# Nanobody design against a UPF0102 protein

The target is the UPF0102 protein SAMN05660691_03368 from Gammaproteobacteria.

Target sequence: MNKLGQLYEQLALAYLQRQGLQLVQQNYQCKAGEIDLVMRDSTTLVFVEVKYRASSAFGGAIAAVTAAKQQKLLRASRWYLQQHKLSDTACRLDVLAIEGQPPYQYQWIKNAITQ

Starting nanobody, numbered sequentially rather than by an antibody scheme: QVQLQESGGGLVAAGGSLRLSCAASGNVSIIDVTGWYRQAPGKERELVASINKDGFANYADSVKGRFTISRDNAKNTVYLAMASLKPEDTAVYYCAAGRYYWDPDYDDYGATPDYWGQGTQVTVSS

A model of the two together, with the target as the first chain:
């Protein structure tokens, strides 16, 4: 992950922690893909894709979650659940979009990616 | 090949409303994002709003709270509802459509306006 990606992941983590989520793991990697943040919302495991754009861009930050990216996230999440023997755990896939300059604008879309 | 046809422009008094329409035809299945740009005389073309296939929209700061972008998938049409219009909103408004592309600056996908309409004039009188 480059320096720009590290900054936005730190912003996302701080935002989600302020919303009451607990960090489980950052930057999980497997053969099927990568997960930016693995968080816990009470008893639910939350896989988070973090998106950023510095200014209003055609399509915005949230619009950059392509079908191909969604499939990679779904496969990586299944790999995570298998690897940690959590297949019976409630889970969801969220997107957190960050736009602009400080103070940043956040758009948190819960359950944004479904099977 | 995608064709975009705008409509709904015109002359309106300050504080008034207009609704622009952008109908897409041709190979519409390749469109990931549709949006509106505007260009005032002597100024650069600027993004006003855009919306993707899933209905996620974004807006320029100058129009937030006044403009609403929406889509009707059955008609392959995107609308820009403009309210509380100001003289500074006077411009040629262009519909644009495009695909996702890999953006190495963000290590992620973004979108590029690949197709453009002819433009429709919006004039807001003081």

All structures and binding effects described here are predicted by computation, not measured in a laboratory.

## CDR3 near the target's Phe58

Does T112V reduce binding to the target?

Prediction: No, binding holds. The binder's Thr112, in CDR3, only grazes target Phe58. Valine is similar in size but replaces the hydroxyl with a methyl group. The candidate has no reliable pose, so its contacts are unknown, and the starting design remains the running best.

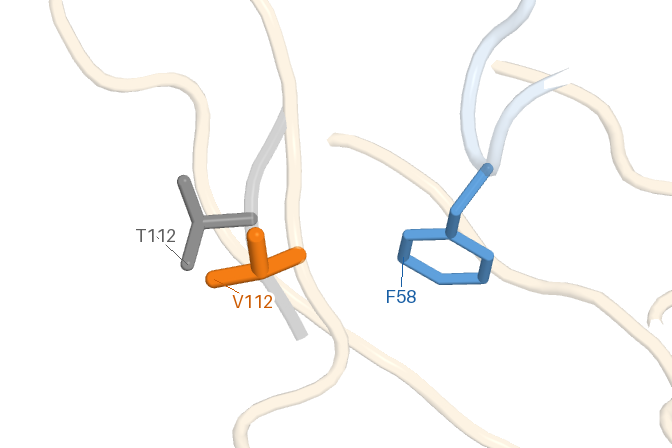
T112V near target Phe58, with the old side chain in gray, the new one in orange and the target's residues in blue. Here and below, any dashes link polar atoms that lie close in one sampled model; the text follows the consensus of the predictions, so the two can differ.

Is the effect of T112F on affinity enhancing, neutral or detrimental?

Prediction: Neutral. Phenylalanine is much larger than threonine, yet it makes the same faint contact with target Phe58. An aromatic ring here apparently adds little useful packing on its own. The mutation is not kept.

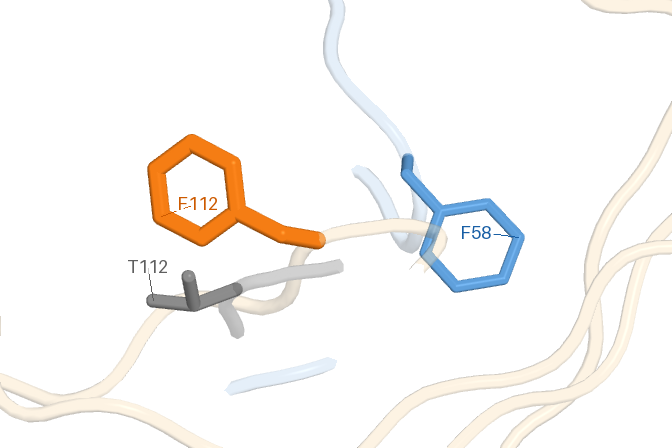
T112F beside target Phe58.

In which direction does G98N + D108S push binding?

Prediction: Downward. In the running best's CDR3, Gly98 brushes target Phe58, while Asp108 forms a salt bridge with target Lys51 and lies near the like-charged target Glu49. The candidate cannot be placed with confidence. Serine gives up the salt bridge and asparagine may crowd the space glycine leaves open, so either could be responsible. Both are dropped.

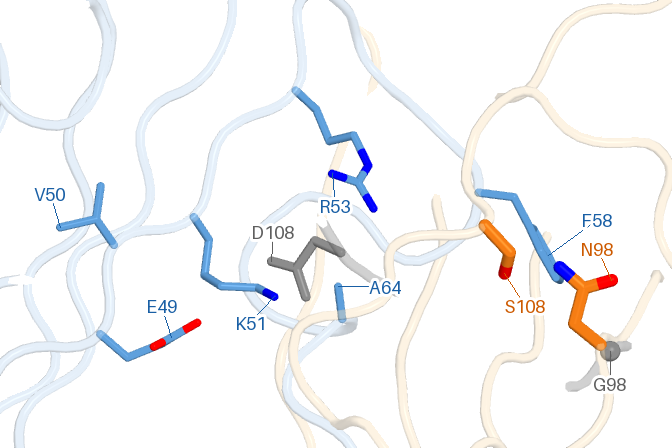
G98N + D108S laid onto the earlier design's pose, with target residues including Glu49, Lys51 and Phe58.

## The CDR2 side of the interface

Does D54E weaken binding?

Prediction: No, it strengthens it. The binder's Asp54, in CDR2, scarcely reaches target Gln70. Glutamate keeps the negative charge but is one methylene longer, and it hydrogen-bonds to Gln70 while resting against target Thr66 and Ala67. The extra reach probably explains the gain, although binder Ala96 loses its packing against target Phe58. This candidate becomes the running best.

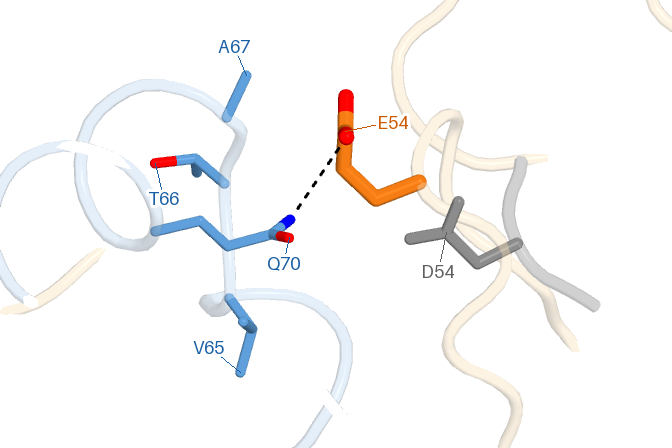
D54E with target Val65, Thr66, Ala67 and Gln70.

How would you classify N52M: enhancing, neutral or detrimental?

Prediction: Strongly detrimental. In the running best, CDR2 residue Asn52 hydrogen-bonds to the backbone of target Ala63 and Val65. Methionine is longer and has no side-chain amide to make those bonds, which may be why no dependable pose emerges. Asn52 stays.

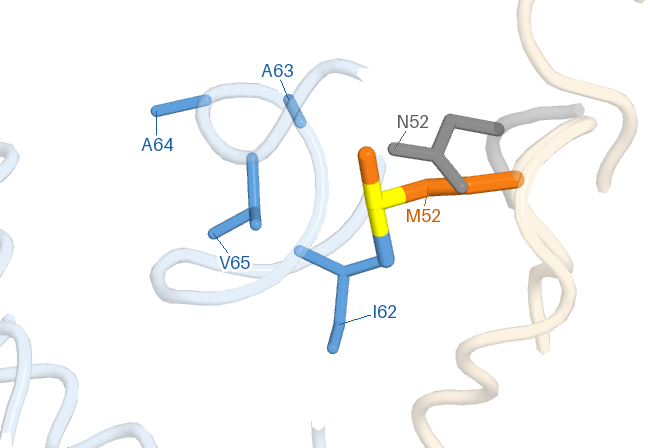
N52M with target Ile62, Ala63, Ala64 and Val65.

Which way does E54D + N58Y move binding?

Prediction: Sharply downward. The first mutation shortens the CDR2 side chain that reaches target Thr66, Ala67 and Gln70. The second puts a large ring in place of binder Asn58, also in CDR2, which lightly touches target Ala57, Gly59, Gly60, Ile62 and Gln107. The new contacts are uncertain. Undoing D54E probably accounts for part of the loss, and tyrosine may add crowding. Neither mutation is kept.

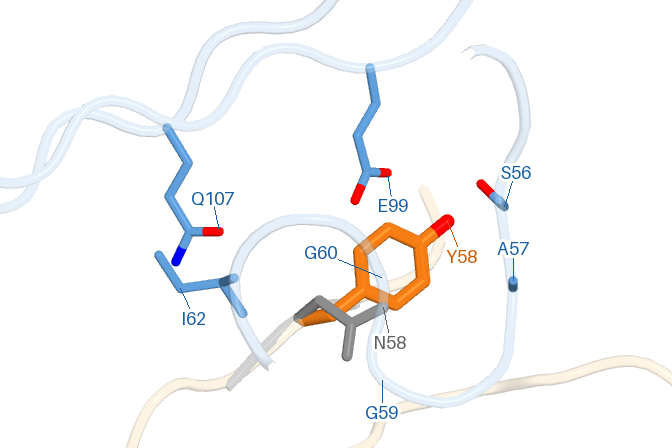
N58Y laid onto the earlier design's pose, with target residues including Ala57, Gly59, Gly60, Ile62 and Gln107.

## CDR3 and CDR1

Does G98E reduce binding to the target?

Prediction: Yes, it reduces it greatly. Binder Gly98 lies at the edge of target Phe58, and the glutamate candidate has no trustworthy pose. A long, charged side chain is plausibly a poor neighbour for that nonpolar ring, or CDR3 may need glycine's backbone flexibility. Either reading also fits the earlier candidate containing G98N. The running best keeps Gly98.

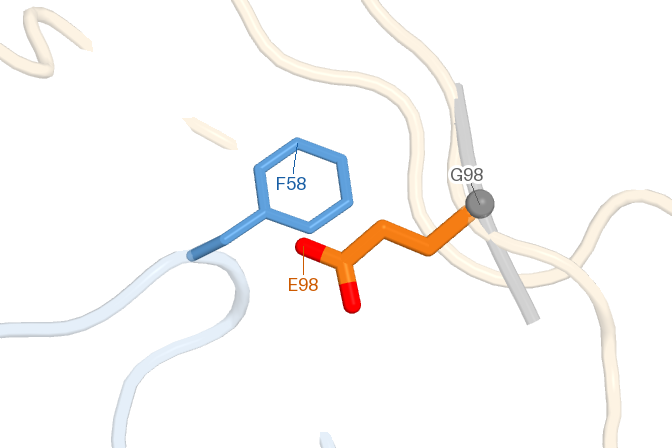
G98E laid onto the earlier design's pose, with target Phe58.

Is T34K + D105R enhancing, neutral or detrimental for affinity?

Prediction: Detrimental. In CDR1, Lys34 skims target Phe58 just as Thr34 does. In CDR3, Asp105 has a marginal contact with target Leu4, whereas Arg105 finds no steady partner.

Elsewhere, binder Leu47 gains packing against target Ala57, and binder Ala96 against target Phe58. However, the hydrogen bonds from binder Asn52 to the target's Val65 backbone and from binder Glu54 to target Gln70 disappear. Those losses may outweigh the gains, though neither mutation can be singled out. The pair is discarded.

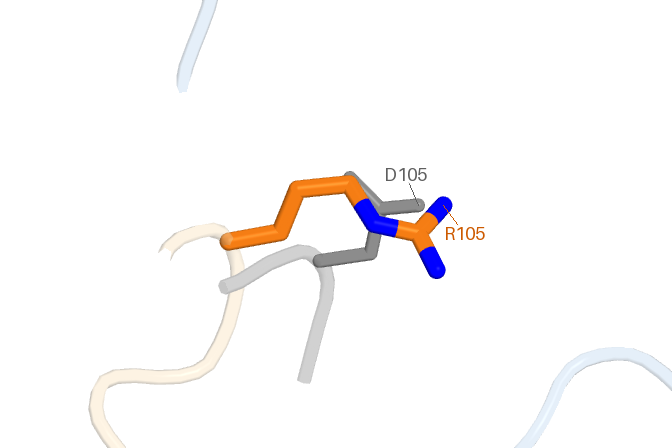
D105R with the old binder laid onto the new pose and no target residue close enough to be drawn.

In which direction does Y100V push binding?

Prediction: Nowhere; it stays about level. Tyr100, in CDR3, lies against target Ala63 and Thr66 and hydrogen-bonds to the Ala63 backbone. Valine hardly reaches either residue, and binder Asn52 also loses its bond to that backbone. New packing of binder Asp108 against target Lys51, and of binder Tyr109 against target Ala64, may compensate. The running best is unchanged.

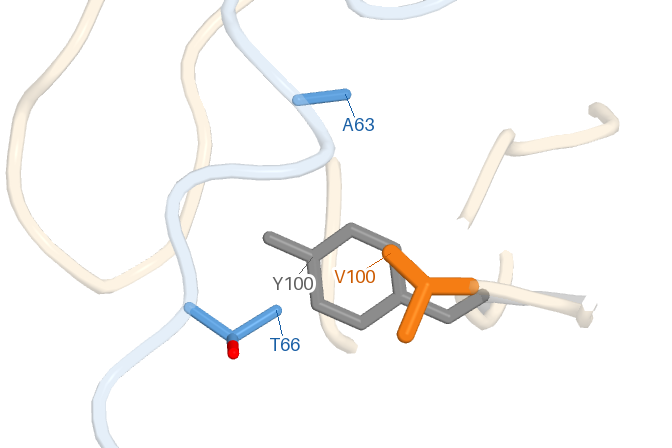
Y100V with target Ala63 and Thr66.

Does P113W weaken binding?

Prediction: Yes, severely. Pro113, in CDR3, sits against target Phe58. Tryptophan replaces a compact ring that restrains the backbone with a much bulkier side chain, and the candidate has no convincing pose. Crowding or a change in loop shape is a reasonable explanation. Pro113 stays.

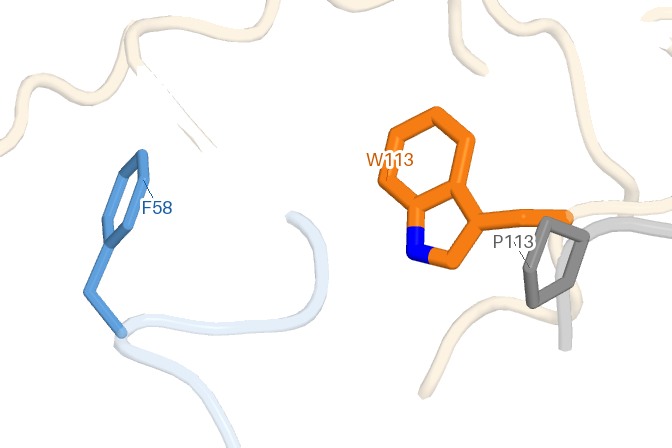
P113W beside target Phe58.

How would you classify Y106D: enhancing, neutral or detrimental?

Prediction: Highly detrimental. Tyr106, in CDR3, packs against target Leu4, Tyr52 and Arg53 and hydrogen-bonds to the backbone of target Ala54. The candidate cannot be positioned reliably, but a short, charged aspartate seems unlikely to cover the same surface or reach the same backbone. The mutation is dropped.

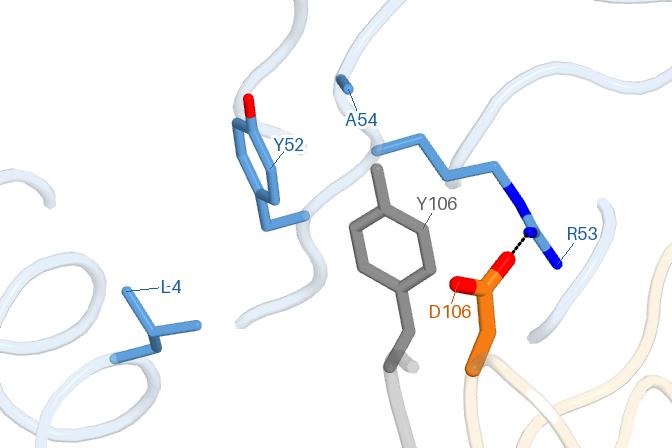
Y106D with target Leu4, Tyr52, Arg53 and Ala54.

## The target's Phe58 loop and its neighbours

Which way does G35P + N52G move binding?

Prediction: Steeply downward. In the running best, CDR1 residue Gly35 just touches target Phe58, and Asn52 bonds to the backbone of target Ala63 and Val65. No clear pose emerges for the candidate. Glycine at 52 removes the bonding side chain, while proline at 35 may distort the binder's backbone. Their effects cannot be separated, and neither is carried forward.

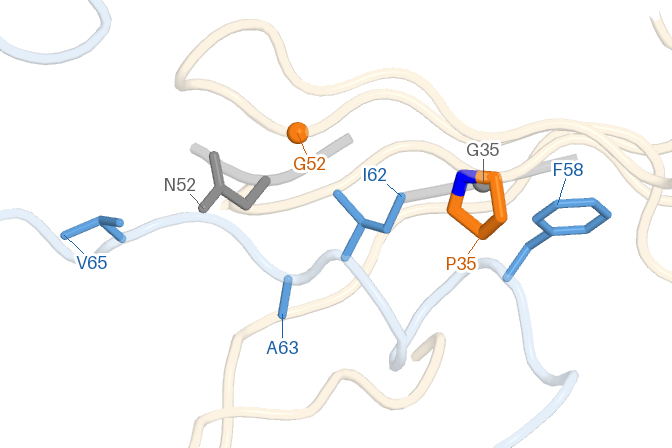
G35P + N52G with target Phe58, Ile62, Ala63 and Val65.

Does P113F reduce binding to the target?

Prediction: Yes, by a wide margin. As with tryptophan, replacing the binder proline that meets target Phe58 leaves no dependable pose. The two results suggest that this position cannot accommodate a large aromatic ring. The running best stands.

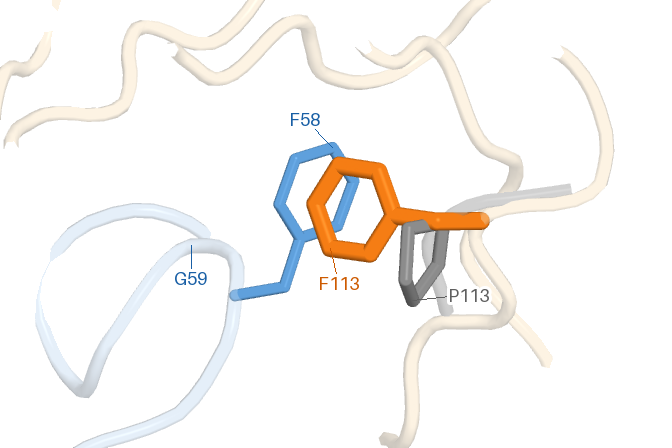
P113F laid onto the earlier design's pose, with target Phe58 and Gly59.

Is the effect of A57Y + P113I enhancing, neutral or detrimental?

Prediction: Detrimental. The binder's Ala57, in CDR2, uses its backbone to hydrogen-bond to target Gln107. Tyr57 lacks that bond and merely grazes target Ile62. Binder Ile113 preserves proline's contact with target Phe58 and also packs against the target's Ala57.

Hydrogen bonds shift elsewhere. Binder Tyr37 and Ser50 gain bonds to the backbone of target Phe58, and Ser50 loses its bond to target Gly59. Binder Glu54 trades target Gln70 for the backbone of target Ala67, while binder Tyr100 loses its bond to target Ala63. Isoleucine may fit better than the aromatics, but the contacts do not reveal which mutation causes the decline. Both are dropped.

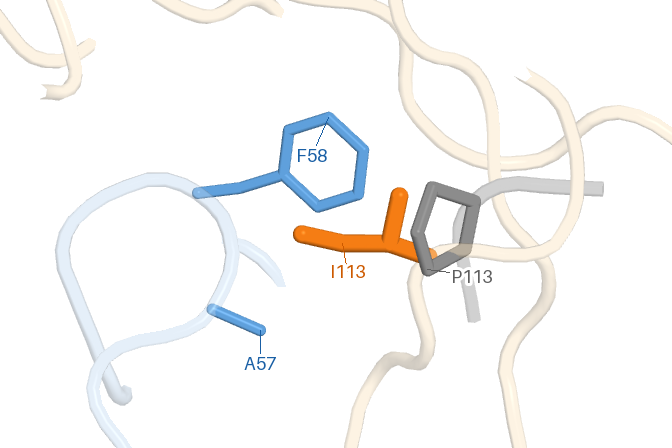
P113I with target Ala57 and Phe58.

## Around the target's Ile62 and Ala63

In which direction does N52D + Y100F push binding?

Prediction: Far downward. Binder Asn52 and Tyr100 both hydrogen-bond to the backbone of target Ala63, and Asn52 also bonds to target Val65. Aspartate keeps asparagine's shape but swaps a hydrogen-bond donor for a negative charge, while phenylalanine removes tyrosine's hydroxyl. The pose is unresolved. A need for the amide at 52 would fit every replacement tried there, though this pair does not isolate it. Neither mutation is kept.

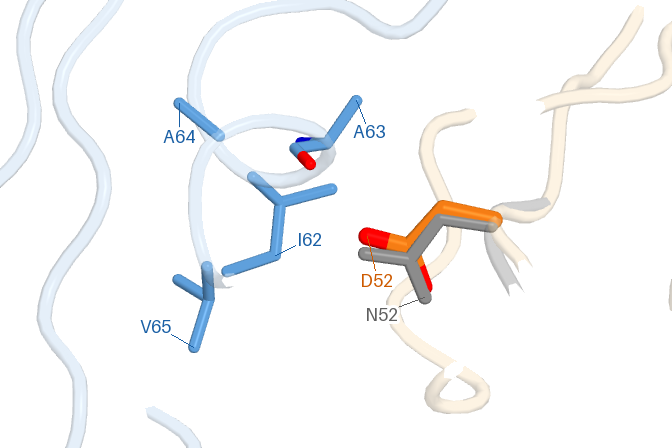
N52D laid onto the earlier design's pose, with target Ile62, Ala63, Ala64 and Val65.

Does S50I + F56Y weaken binding?

Prediction: Yes, greatly. In CDR2, Ser50 packs against target Phe58 and hydrogen-bonds to the backbone of target Gly59. Binder Phe56 occupies a mostly nonpolar patch formed by target Ile62, Val65, Gln70, Ile109 and Ala112. Without a reliable new pose, the explanation is tentative: isoleucine removes a bonding hydroxyl and adds bulk, while tyrosine adds a hydroxyl that may be hard to bury. The pair is discarded.

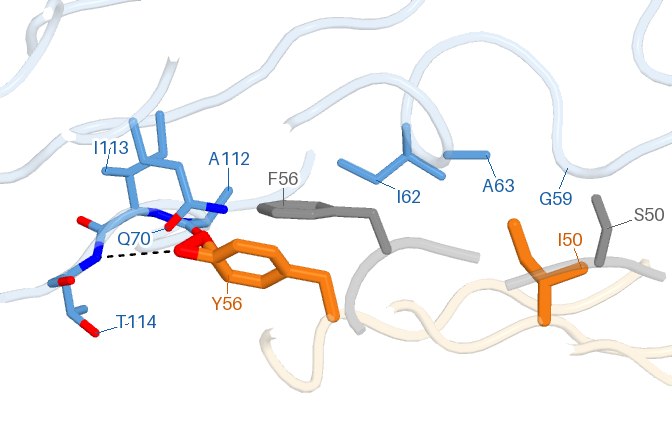
S50I + F56Y with target residues including Gly59, Ile62, Gln70 and Ala112.

How would you classify F56D + D108N: enhancing, neutral or detrimental?

Prediction: Strongly detrimental. Aspartate puts a charge where binder Phe56 meets the nonpolar patch around target Ile62. Asparagine removes the charge that binder Asp108 needs for its salt bridge with target Lys51. Either could be costly, and the candidate's placement is too uncertain to show new contacts. The running best is retained.

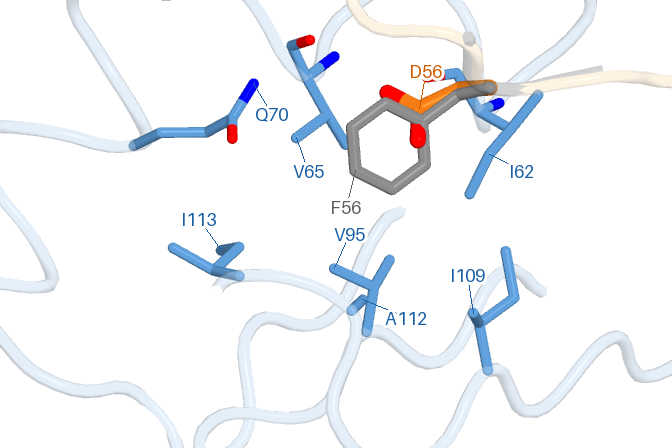
F56D laid onto the earlier design's pose, with target residues including Ile62, Val65, Gln70, Ile109 and Ala112.

Which way does Y100L + T112F move binding?

Prediction: Sharply upward. Binder Leu100 still packs against target Ala63, though it gives up tyrosine's hydrogen bond and its packing against target Thr66. Binder Phe112, like threonine, only brushes target Phe58. The new contacts appear elsewhere in CDR3: Ala96 packs against target Phe58, Asp103 forms a salt bridge with target Arg53, and Asp108 adds packing against target Lys51.

The mutations may therefore help the whole loop settle against the target. T112F alone is neutral in the starting design, which points to leucine or the combination, but Y100L is never tested alone. Both are carried into the new running best.

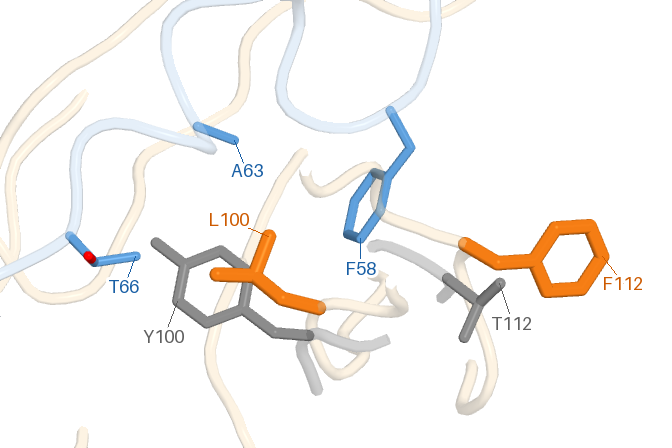
Y100L + T112F with target Phe58, Ala63 and Thr66.

## The whole interface

The overall best design carries D54E + Y100L + T112F. It is predicted to bind far better than the starting nanobody, with moderate confidence in its modelled interface.

Final sequence: QVQLQESGGGLVAAGGSLRLSCAASGNVSIIDVTGWYRQAPGKERELVASINKEGFANYADSVKGRFTISRDNAKNTVYLAMASLKPEDTAVYYCAAGRLYWDPDYDDYGAFPDYWGQGTQVTVSS

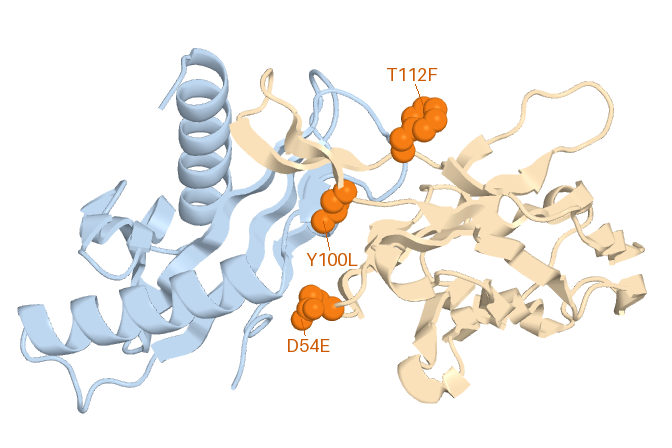
The final complex, with the target in pale blue, the binder in pale orange and side chains that differ from the start as orange spheres.

The predictions favor a binder that surrounds target Phe58, here using Val33, Tyr37, Leu47, Ser50, Ala96, Ala111 and Pro113. In CDR2, they favor an amide at 52 for the backbone of target Ala63 and Val65, a glutamate at 54 long enough to reach target Gln70, and a nonpolar ring at 56 for the patch around target Ile62.

In CDR3, they favor tyrosine at 106 against target Leu4, Tyr52 and Arg53, with acidic residues at 103 and 108 facing target Arg53 and Lys51. Leucine at 100, paired with phenylalanine at 112, is preferred even at the cost of a hydrogen bond.

The clearest binder changes to avoid, according to the predictions, are large aromatics at 113, glutamate at 98, aspartate at 106 and methionine at 52. Replacing Ser50, Phe56 or Asp108 also looks unfavorable, although that evidence comes only from paired mutations.